The target was a bacterial penicillin-binding protein transpeptidase domain-containing protein.

Target sequence: MNLNKMVRTSADNFWLEGDIRISAKEQIDFLKKVYNEEYNFKEDYYKILKDLMVEEKNSEYTLSGKTGWAQRINPQIGWHVGYVETAKDTWFFACNLDIRQNSDAEYRKEIVLMYLKELNIIE

Starting nanobody, numbered sequentially like the target: EVKLVESGGGLVQPGGSLRLSCAASGSIILFVLMGWYRQTPGKQRDLVADIIDEDDINYGDSVKGRFTISRDNTKNTVYLQMNSLKPEDTAVYYCYGQGLAFDDYWGQGTQVTVSS

Predicted starting complex, target first:
Amino acid sequence: MNLNKMVRTSADNFWLEGDIRISAKEQIDFLKKVYNEEYNFKEDYYKILKDLMVEEKNSEYTLSGKTGWAQRINPQIGWHVGYVETAKDTWFFACNLDIRQNSDAEYRKEIVLMYLKELNIIE
Amino acid sequence: EVKLVESGGGLVQPGGSLRLSCAASGSIILFVLMGWYRQTPGKQRDLVADIIDEDDINYGDSVKGRFTISRDNTKNTVYLQMNSLKPEDTAVYYCYGQGLAFDDYWGQGTQVTVSS
Repeated sequence: MNLNKMVRTSADNFWLEGDIRISAKEQIDFLKKVYNEEYNFKEDYYKILKDLMVEEKNSEYTLSGKTGWAQRINPQIGWHVGYVETAKDTWFFACNLDIRQNSDAEYRKEIVLMYLKELNIIE
Repeated sequence: EVKLVESGGGLVQPGGSLRLSCAASGSIILFVLMGWYRQTPGKQRDLVADIIDEDDINYGDSVKGRFTISRDNTKNTVYLQMNSLKPEDTAVYYCYGQGLAFDDYWGQGTQVTVSS
């Protein structure tokens, strides 16, 4: 079941201010529902959101996602949440890394591509 | 720029009801989760309720059965129906939205005062 596949590269859940946090799994579950248009959003809203999320498209795959940066915690945490569509499958991911200096933030995208290649999802 | 704007706070007698609303405005954004927190002076913010969809709702223990959260995704709006209000519900109520990749937003807060 390609829509149930997910890549999780993050270690632990982290504490956000307040008593609630959203796990990597919850973000992936939400993305699956958005991808399959299972919420009551208007159809053109889905199209706009999906188009805005496209980060890279080539003959092998389309990579869609959103990067984030939780700056109010220590260490700061960079996020890259999204999905990759290949000819064969769609894979959902929610990856994070510690950001200890500003240059670490650029690795949010690079680490996802590394893992997708390691898993032989892309070349 | 995304802004969360609360409305519906105020003064109410014990046993009364209030309905809070929070709307997102500005750039197009998709919130995974929307919710409400409350804070009294000198204390940390406490969860009141949050919602992803009708199948994924959480309530703080002290408000279960009295408060109802709901969400209108077509308007990027979250509501909190507060019934059977008690003096201990007095607080500033903050709207919260969390987008993908933990991109979070807070409202400015609206005061709720429950007093006779």

All structures and rankings are computed predictions of the interface, and none has experimental support.

The first mutant was I29T+Y96F. In CDR1, I29 hydrogen-bonded through its backbone to target Y45, while Y96 in CDR3 had no steady contact. The mutant ranked level with the starting design, which remained the reference. T29 and F96 only grazed target Y45 and I20, respectively.

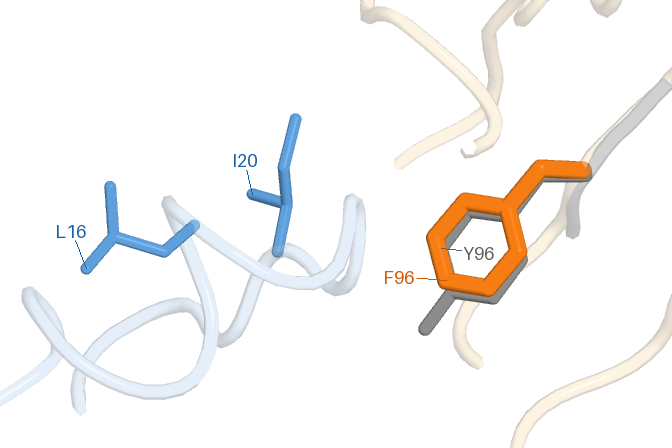
Y96F near target L16 and I20, with the old side chain gray, the new one orange and target residues blue. Throughout, dashed lines are the polar contacts of just the one model drawn; the text counts only contacts that most of the models share.

I28F+V32L enlarged two CDR1 residues: I28 lay against target Y45 and I48, and V32 against target I22 and F30. The ranking was essentially unchanged, and neither replacement was kept. F28 additionally reached target L49 and L32 reached target Q27, suggesting room for larger hydrophobic groups without a net benefit.

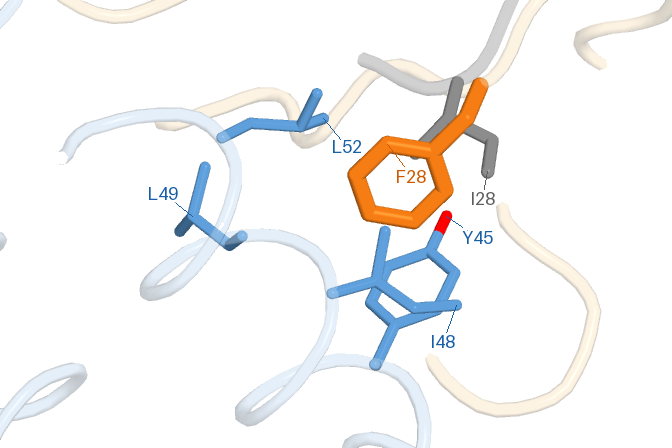
I28F beside target Y45, I48, L49 and L52.

I29V+D56N shortened the residue bonded to target Y45 and neutralized a CDR2 aspartate close to target E26. It ranked better and became the reference. V29 brushed Y45 and N56 had no steady partner, but binder I52 gained packing on target F30, and binder D53 and N73 gained hydrogen bonds to target Y39 and N40. Relief of charge repulsion was a plausible cause, although neither replacement was tested alone.

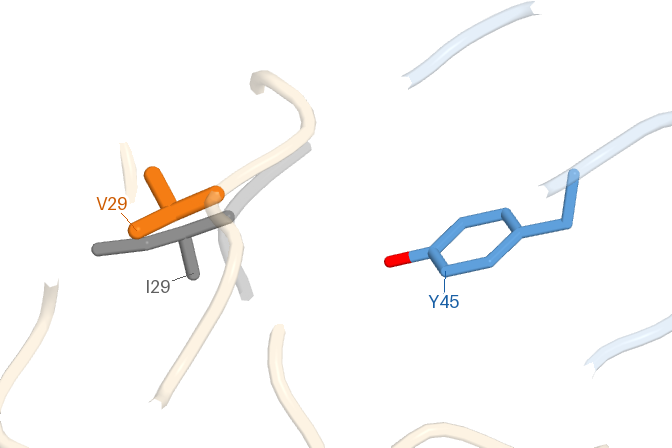
I29V beside target Y45.

In D53S+F102N, the original aspartate formed a salt bridge with target K33 and a hydrogen bond with Y39, while the CDR3 phenylalanine rested on target W79. This pair ranked worse. S53 made no steady contact, and N102 still met W79. Losing the charge pair, placing an amide against an aromatic surface, or both could explain the decline.

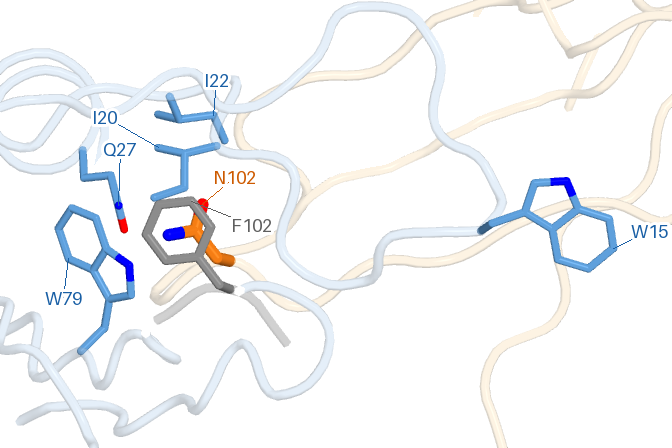
F102N among target W15, I20, I22, Q27 and W79.

D50L+L100P replaced a CDR2 residue without steady contacts and a CDR3 leucine packed against target M53 and K66. The mutant ranked far worse, and no reliable pose emerged. Proline may have distorted the loop, but an effect of L50 could not be excluded.

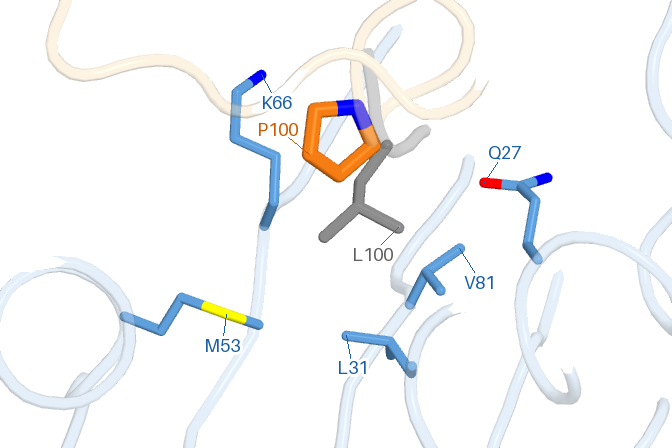
L100P laid onto the earlier pose, with target Q27, L31, M53, K66 and V81.

D50N+Y96D altered two positions that both lacked a steady target partner. The ranking improved, and both replacements entered the reference. N50 remained out of contact, D96 lightly touched target R21, and binder D104 gained a salt bridge to that arginine. Moving a negative charge from CDR2 to CDR3 may have suited this basic part of the target.

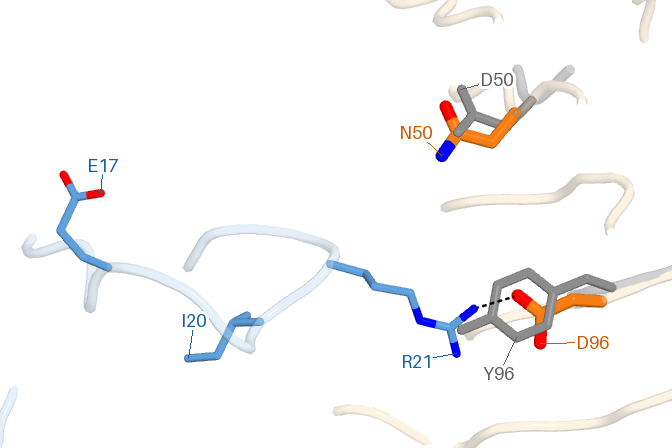
Y96D and D50N with target E17, I20 and R21.

G99L+F102V changed a CDR3 glycine that grazed target I22 and the phenylalanine lying on target I22 and W79. It ranked far below the reference. The pose shifted: L99 met target L49 and K66, V102 met target K66, G68, W79 and V81, and binder L30 left target F30 and V34. The bulk at 99 or the shorter side chain at 102 probably disturbed the loop's seating.

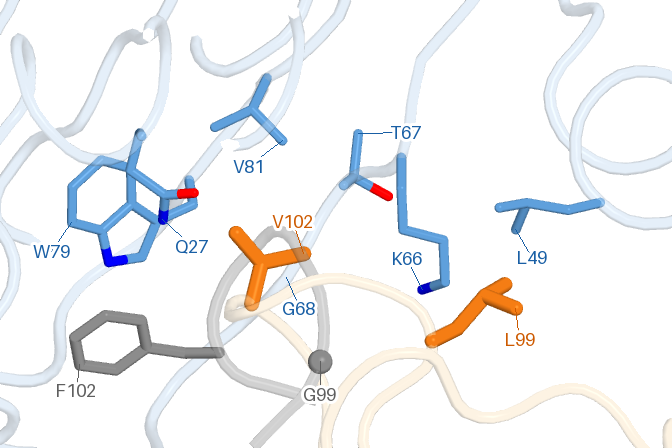
F102V and G99L with target Q27, L49, K66, T67, G68, W79 and V81.

L30V+N56Q shortened a CDR1 leucine that contacted target F30, V34, F41 and L49, and lengthened the unengaged N56. The result ranked worse. V30 no longer reached V34, Q56 only skimmed target E26, and binder I52 and N73 lost contacts. Valine may have underfilled this hydrophobic patch.

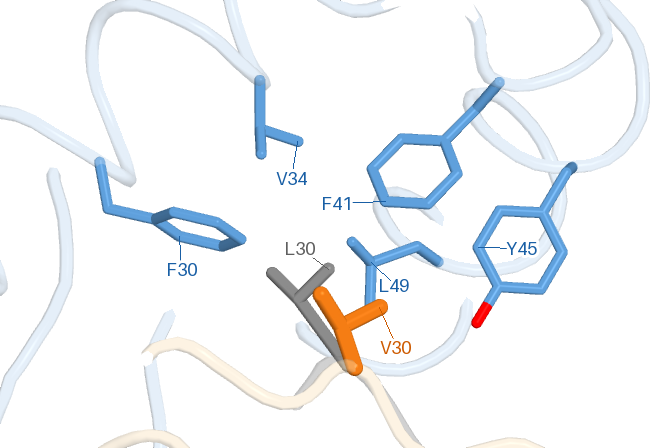
L30V among target F30, V34, F41, Y45 and L49.

V32A+D103N trimmed the valine on target I22 and F30 and neutralized a CDR3 aspartate paired with target K66. The mutant ranked about the same and was not retained. A32 kept only F30, while N103 hydrogen-bonded to the backbone of target T67. New contacts, including a backbone hydrogen bond from binder G99 to target Q27, may have offset the losses.

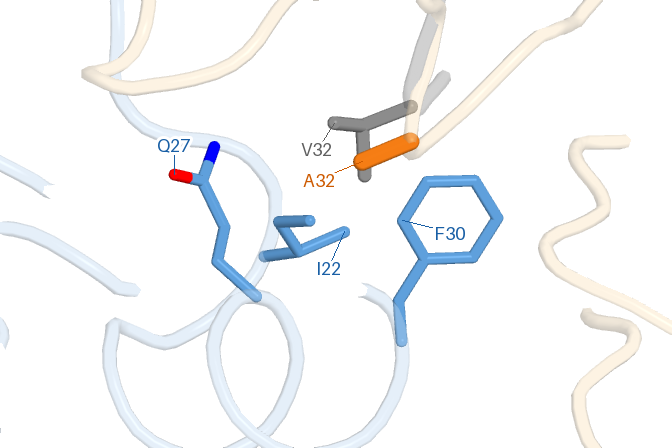
V32A beside target I22, Q27 and F30.

L33V+G99F involved two residues at target I22, with L33 of CDR1 packed against it and G99 just touching. This mutant ranked far worse. It adopted a different pose, with V33 on target F30 and F99 on target L49, L52, M53 and K66. As with leucine, a large group at 99 seemed hard to fit into the original arrangement.

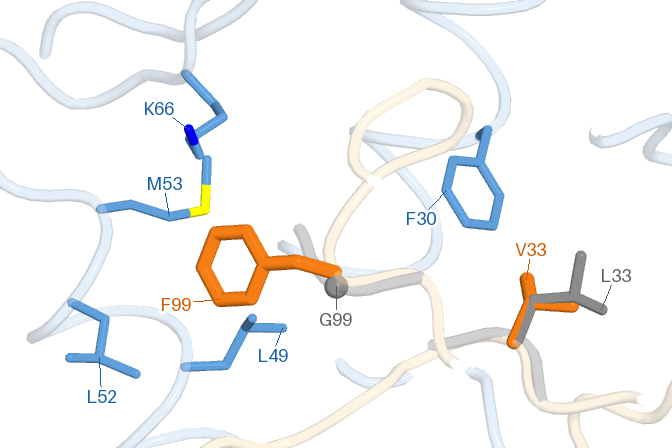
G99F and L33V with target F30, L49, L52, M53 and K66, the old binder laid onto the new pose.

In the reference, V29 made a backbone hydrogen bond to target Y45 and L100 sat against target M53 and K66. Replacing them in V29P+L100S gave a far worse ranking. P29, which has no backbone amide hydrogen, merely brushed Y45, and S100 made only glancing contacts with target Q27, L31, K66 and V81. Either the lost bond or the lost hydrophobic packing could have been responsible.

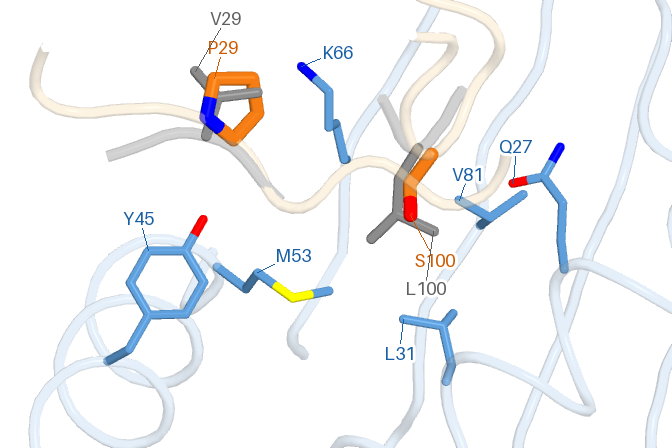
L100S and V29P with target Q27, L31, Y45, M53, K66 and V81.

I28V+I52W changed the isoleucine on target Y45 and a CDR2 isoleucine on target E26 and F30. It ranked much worse. V28 contacted target Y45 and I48, and W52 kept the same partners, but neighboring binder D53 lost its hold on target Y39. The large indole may have displaced CDR2.

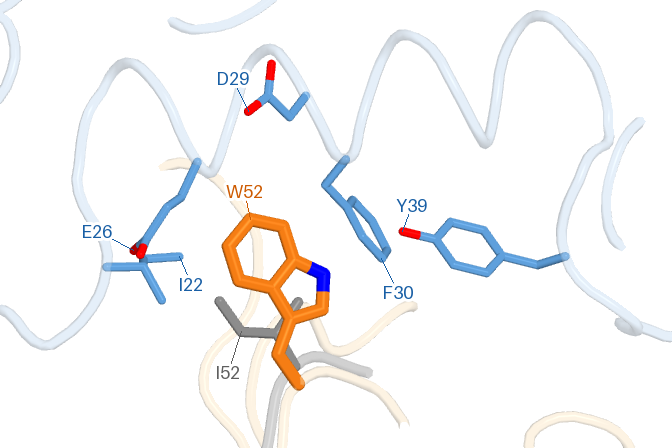
I52W among target I22, E26, D29, F30 and Y39.

V32L+L100Y enlarged the residues facing target I22 and F30 and target M53 and K66, respectively. The ranking was far worse. L32 added target Q27, and Y100 spread over target F30, L31, M53, G65, K66 and V81, while binder I52 and D53 lost contacts. Because V32L had been tolerated earlier, tyrosine was the likelier cause, perhaps by prying CDR2 away.

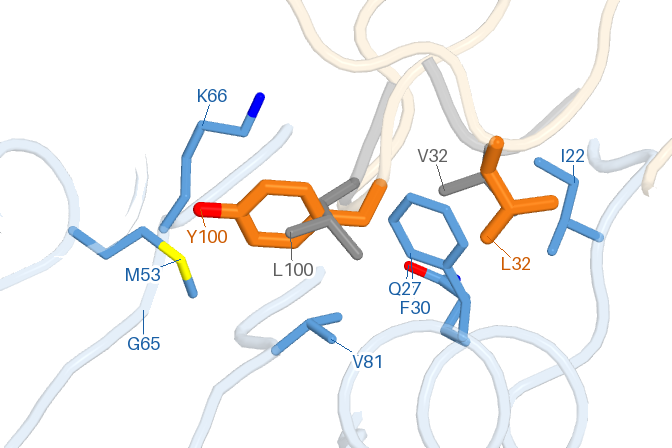
L100Y and V32L with target I22, Q27, F30, M53, G65, K66 and V81.

L30F+G99L added bulk to the leucine on target F30, V34, F41 and L49 and to the glycine near target I22. It ranked far worse than the reference. The new phenylalanine also reached target Y45, while L99 pressed on target K66 and binder D103 lost its packing there. Crowding at 99 was again plausible, leaving the effect of L30F unresolved.

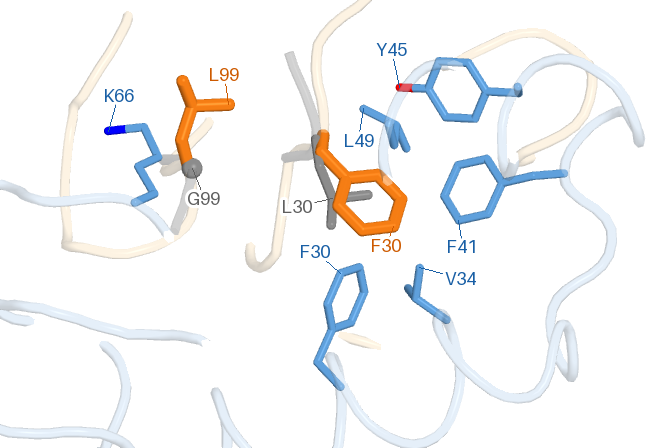
L30F and G99L with target F30, V34, F41, Y45, L49 and K66.

G99S+F102M replaced the same glycine and the phenylalanine on target I22 and W79. This mutant ranked better and was adopted as the reference. S99 lightly touched target I22, Q27 and K66, and M102 kept both partners while adding target R21. Binder L100 gained packing on target L31 and V81 and a backbone hydrogen bond to K66. A small serine and a flexible hydrophobic methionine may together have let CDR3 settle more closely.

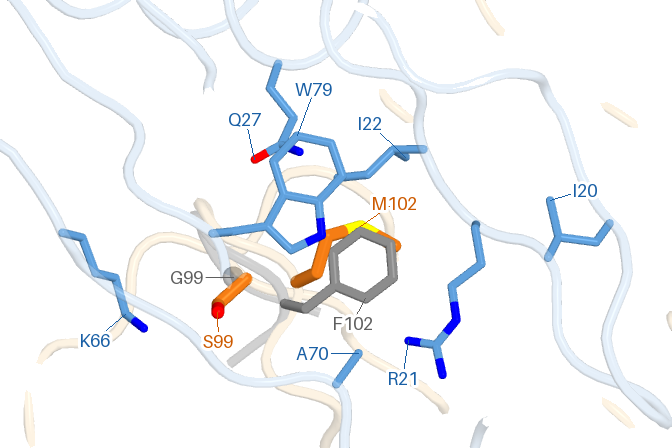
F102M and G99S with target I20, R21, I22, Q27, K66, A70 and W79.

V32L+A101G changed the valine on target I22 and F30 and a CDR3 alanine that touched target K66 and T67 and hydrogen-bonded through its backbone to Q27. It ranked better, and both replacements were kept. L32 again reached Q27, while G101 retained its bond and formed another, backbone to backbone, with target W69. Removing the methyl group probably let the loop approach that strand, although L32 may have contributed.

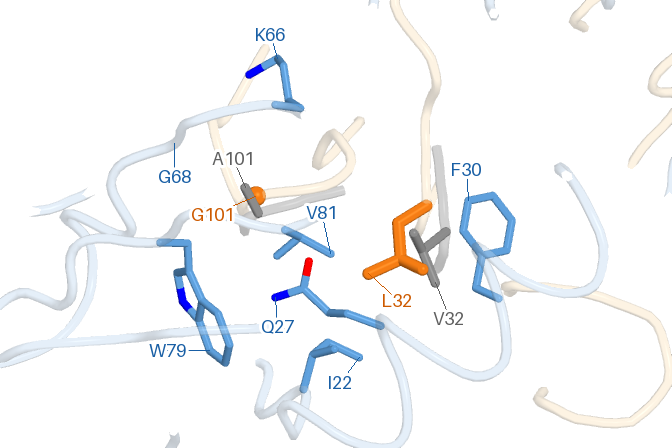
A101G and V32L with target I22, Q27, F30, K66, G68, W79 and V81.

The best design overall carried I29V+V32L+D50N+D56N+Y96D+G99S+A101G+F102M. It ranked far better than the start and had a confidently predicted interface.

Final sequence: EVKLVESGGGLVQPGGSLRLSCAASGSIVLFLLMGWYRQTPGKQRDLVANIIDEDNINYGDSVKGRFTISRDNTKNTVYLQMNSLKPEDTAVYYCDGQSLGMDDYWGQGTQVTVSS

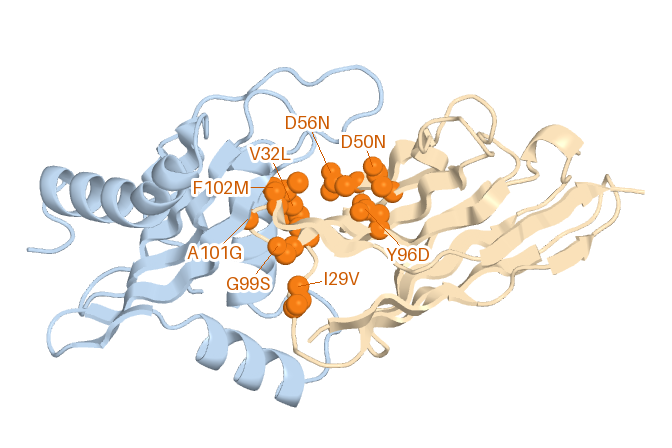
The final complex, with the target pale blue, the binder pale orange and side chains that differ from the start as orange spheres.

The predictions favored medium-sized hydrophobic side chains at the center of the interface: binder L30 on target F30, V34, F41 and L49; L32 and I52 on target F30; L100 on target L31, K66 and V81; and M102 on target I22, A70 and W79. They also favored small residues at binder 99 and 101, with backbone hydrogen bonds from position 101 to target Q27 and W69 and from position 29 to target Y45. Binder aspartates suited the basic residues around this center, with D53 at target K33, D96 and D104 at target R72, and the more replaceable D103 at target K66. A neutral residue at binder 56 appeared preferable beside target E26.

Since replacements came in pairs, individual preferences remain inferences. With that caveat, the predictions favored avoiding bulk at binder 99, tryptophan at 52, proline, serine or tyrosine at 100, shorter side chains at 30 and 102, and loss of the aspartate at 53.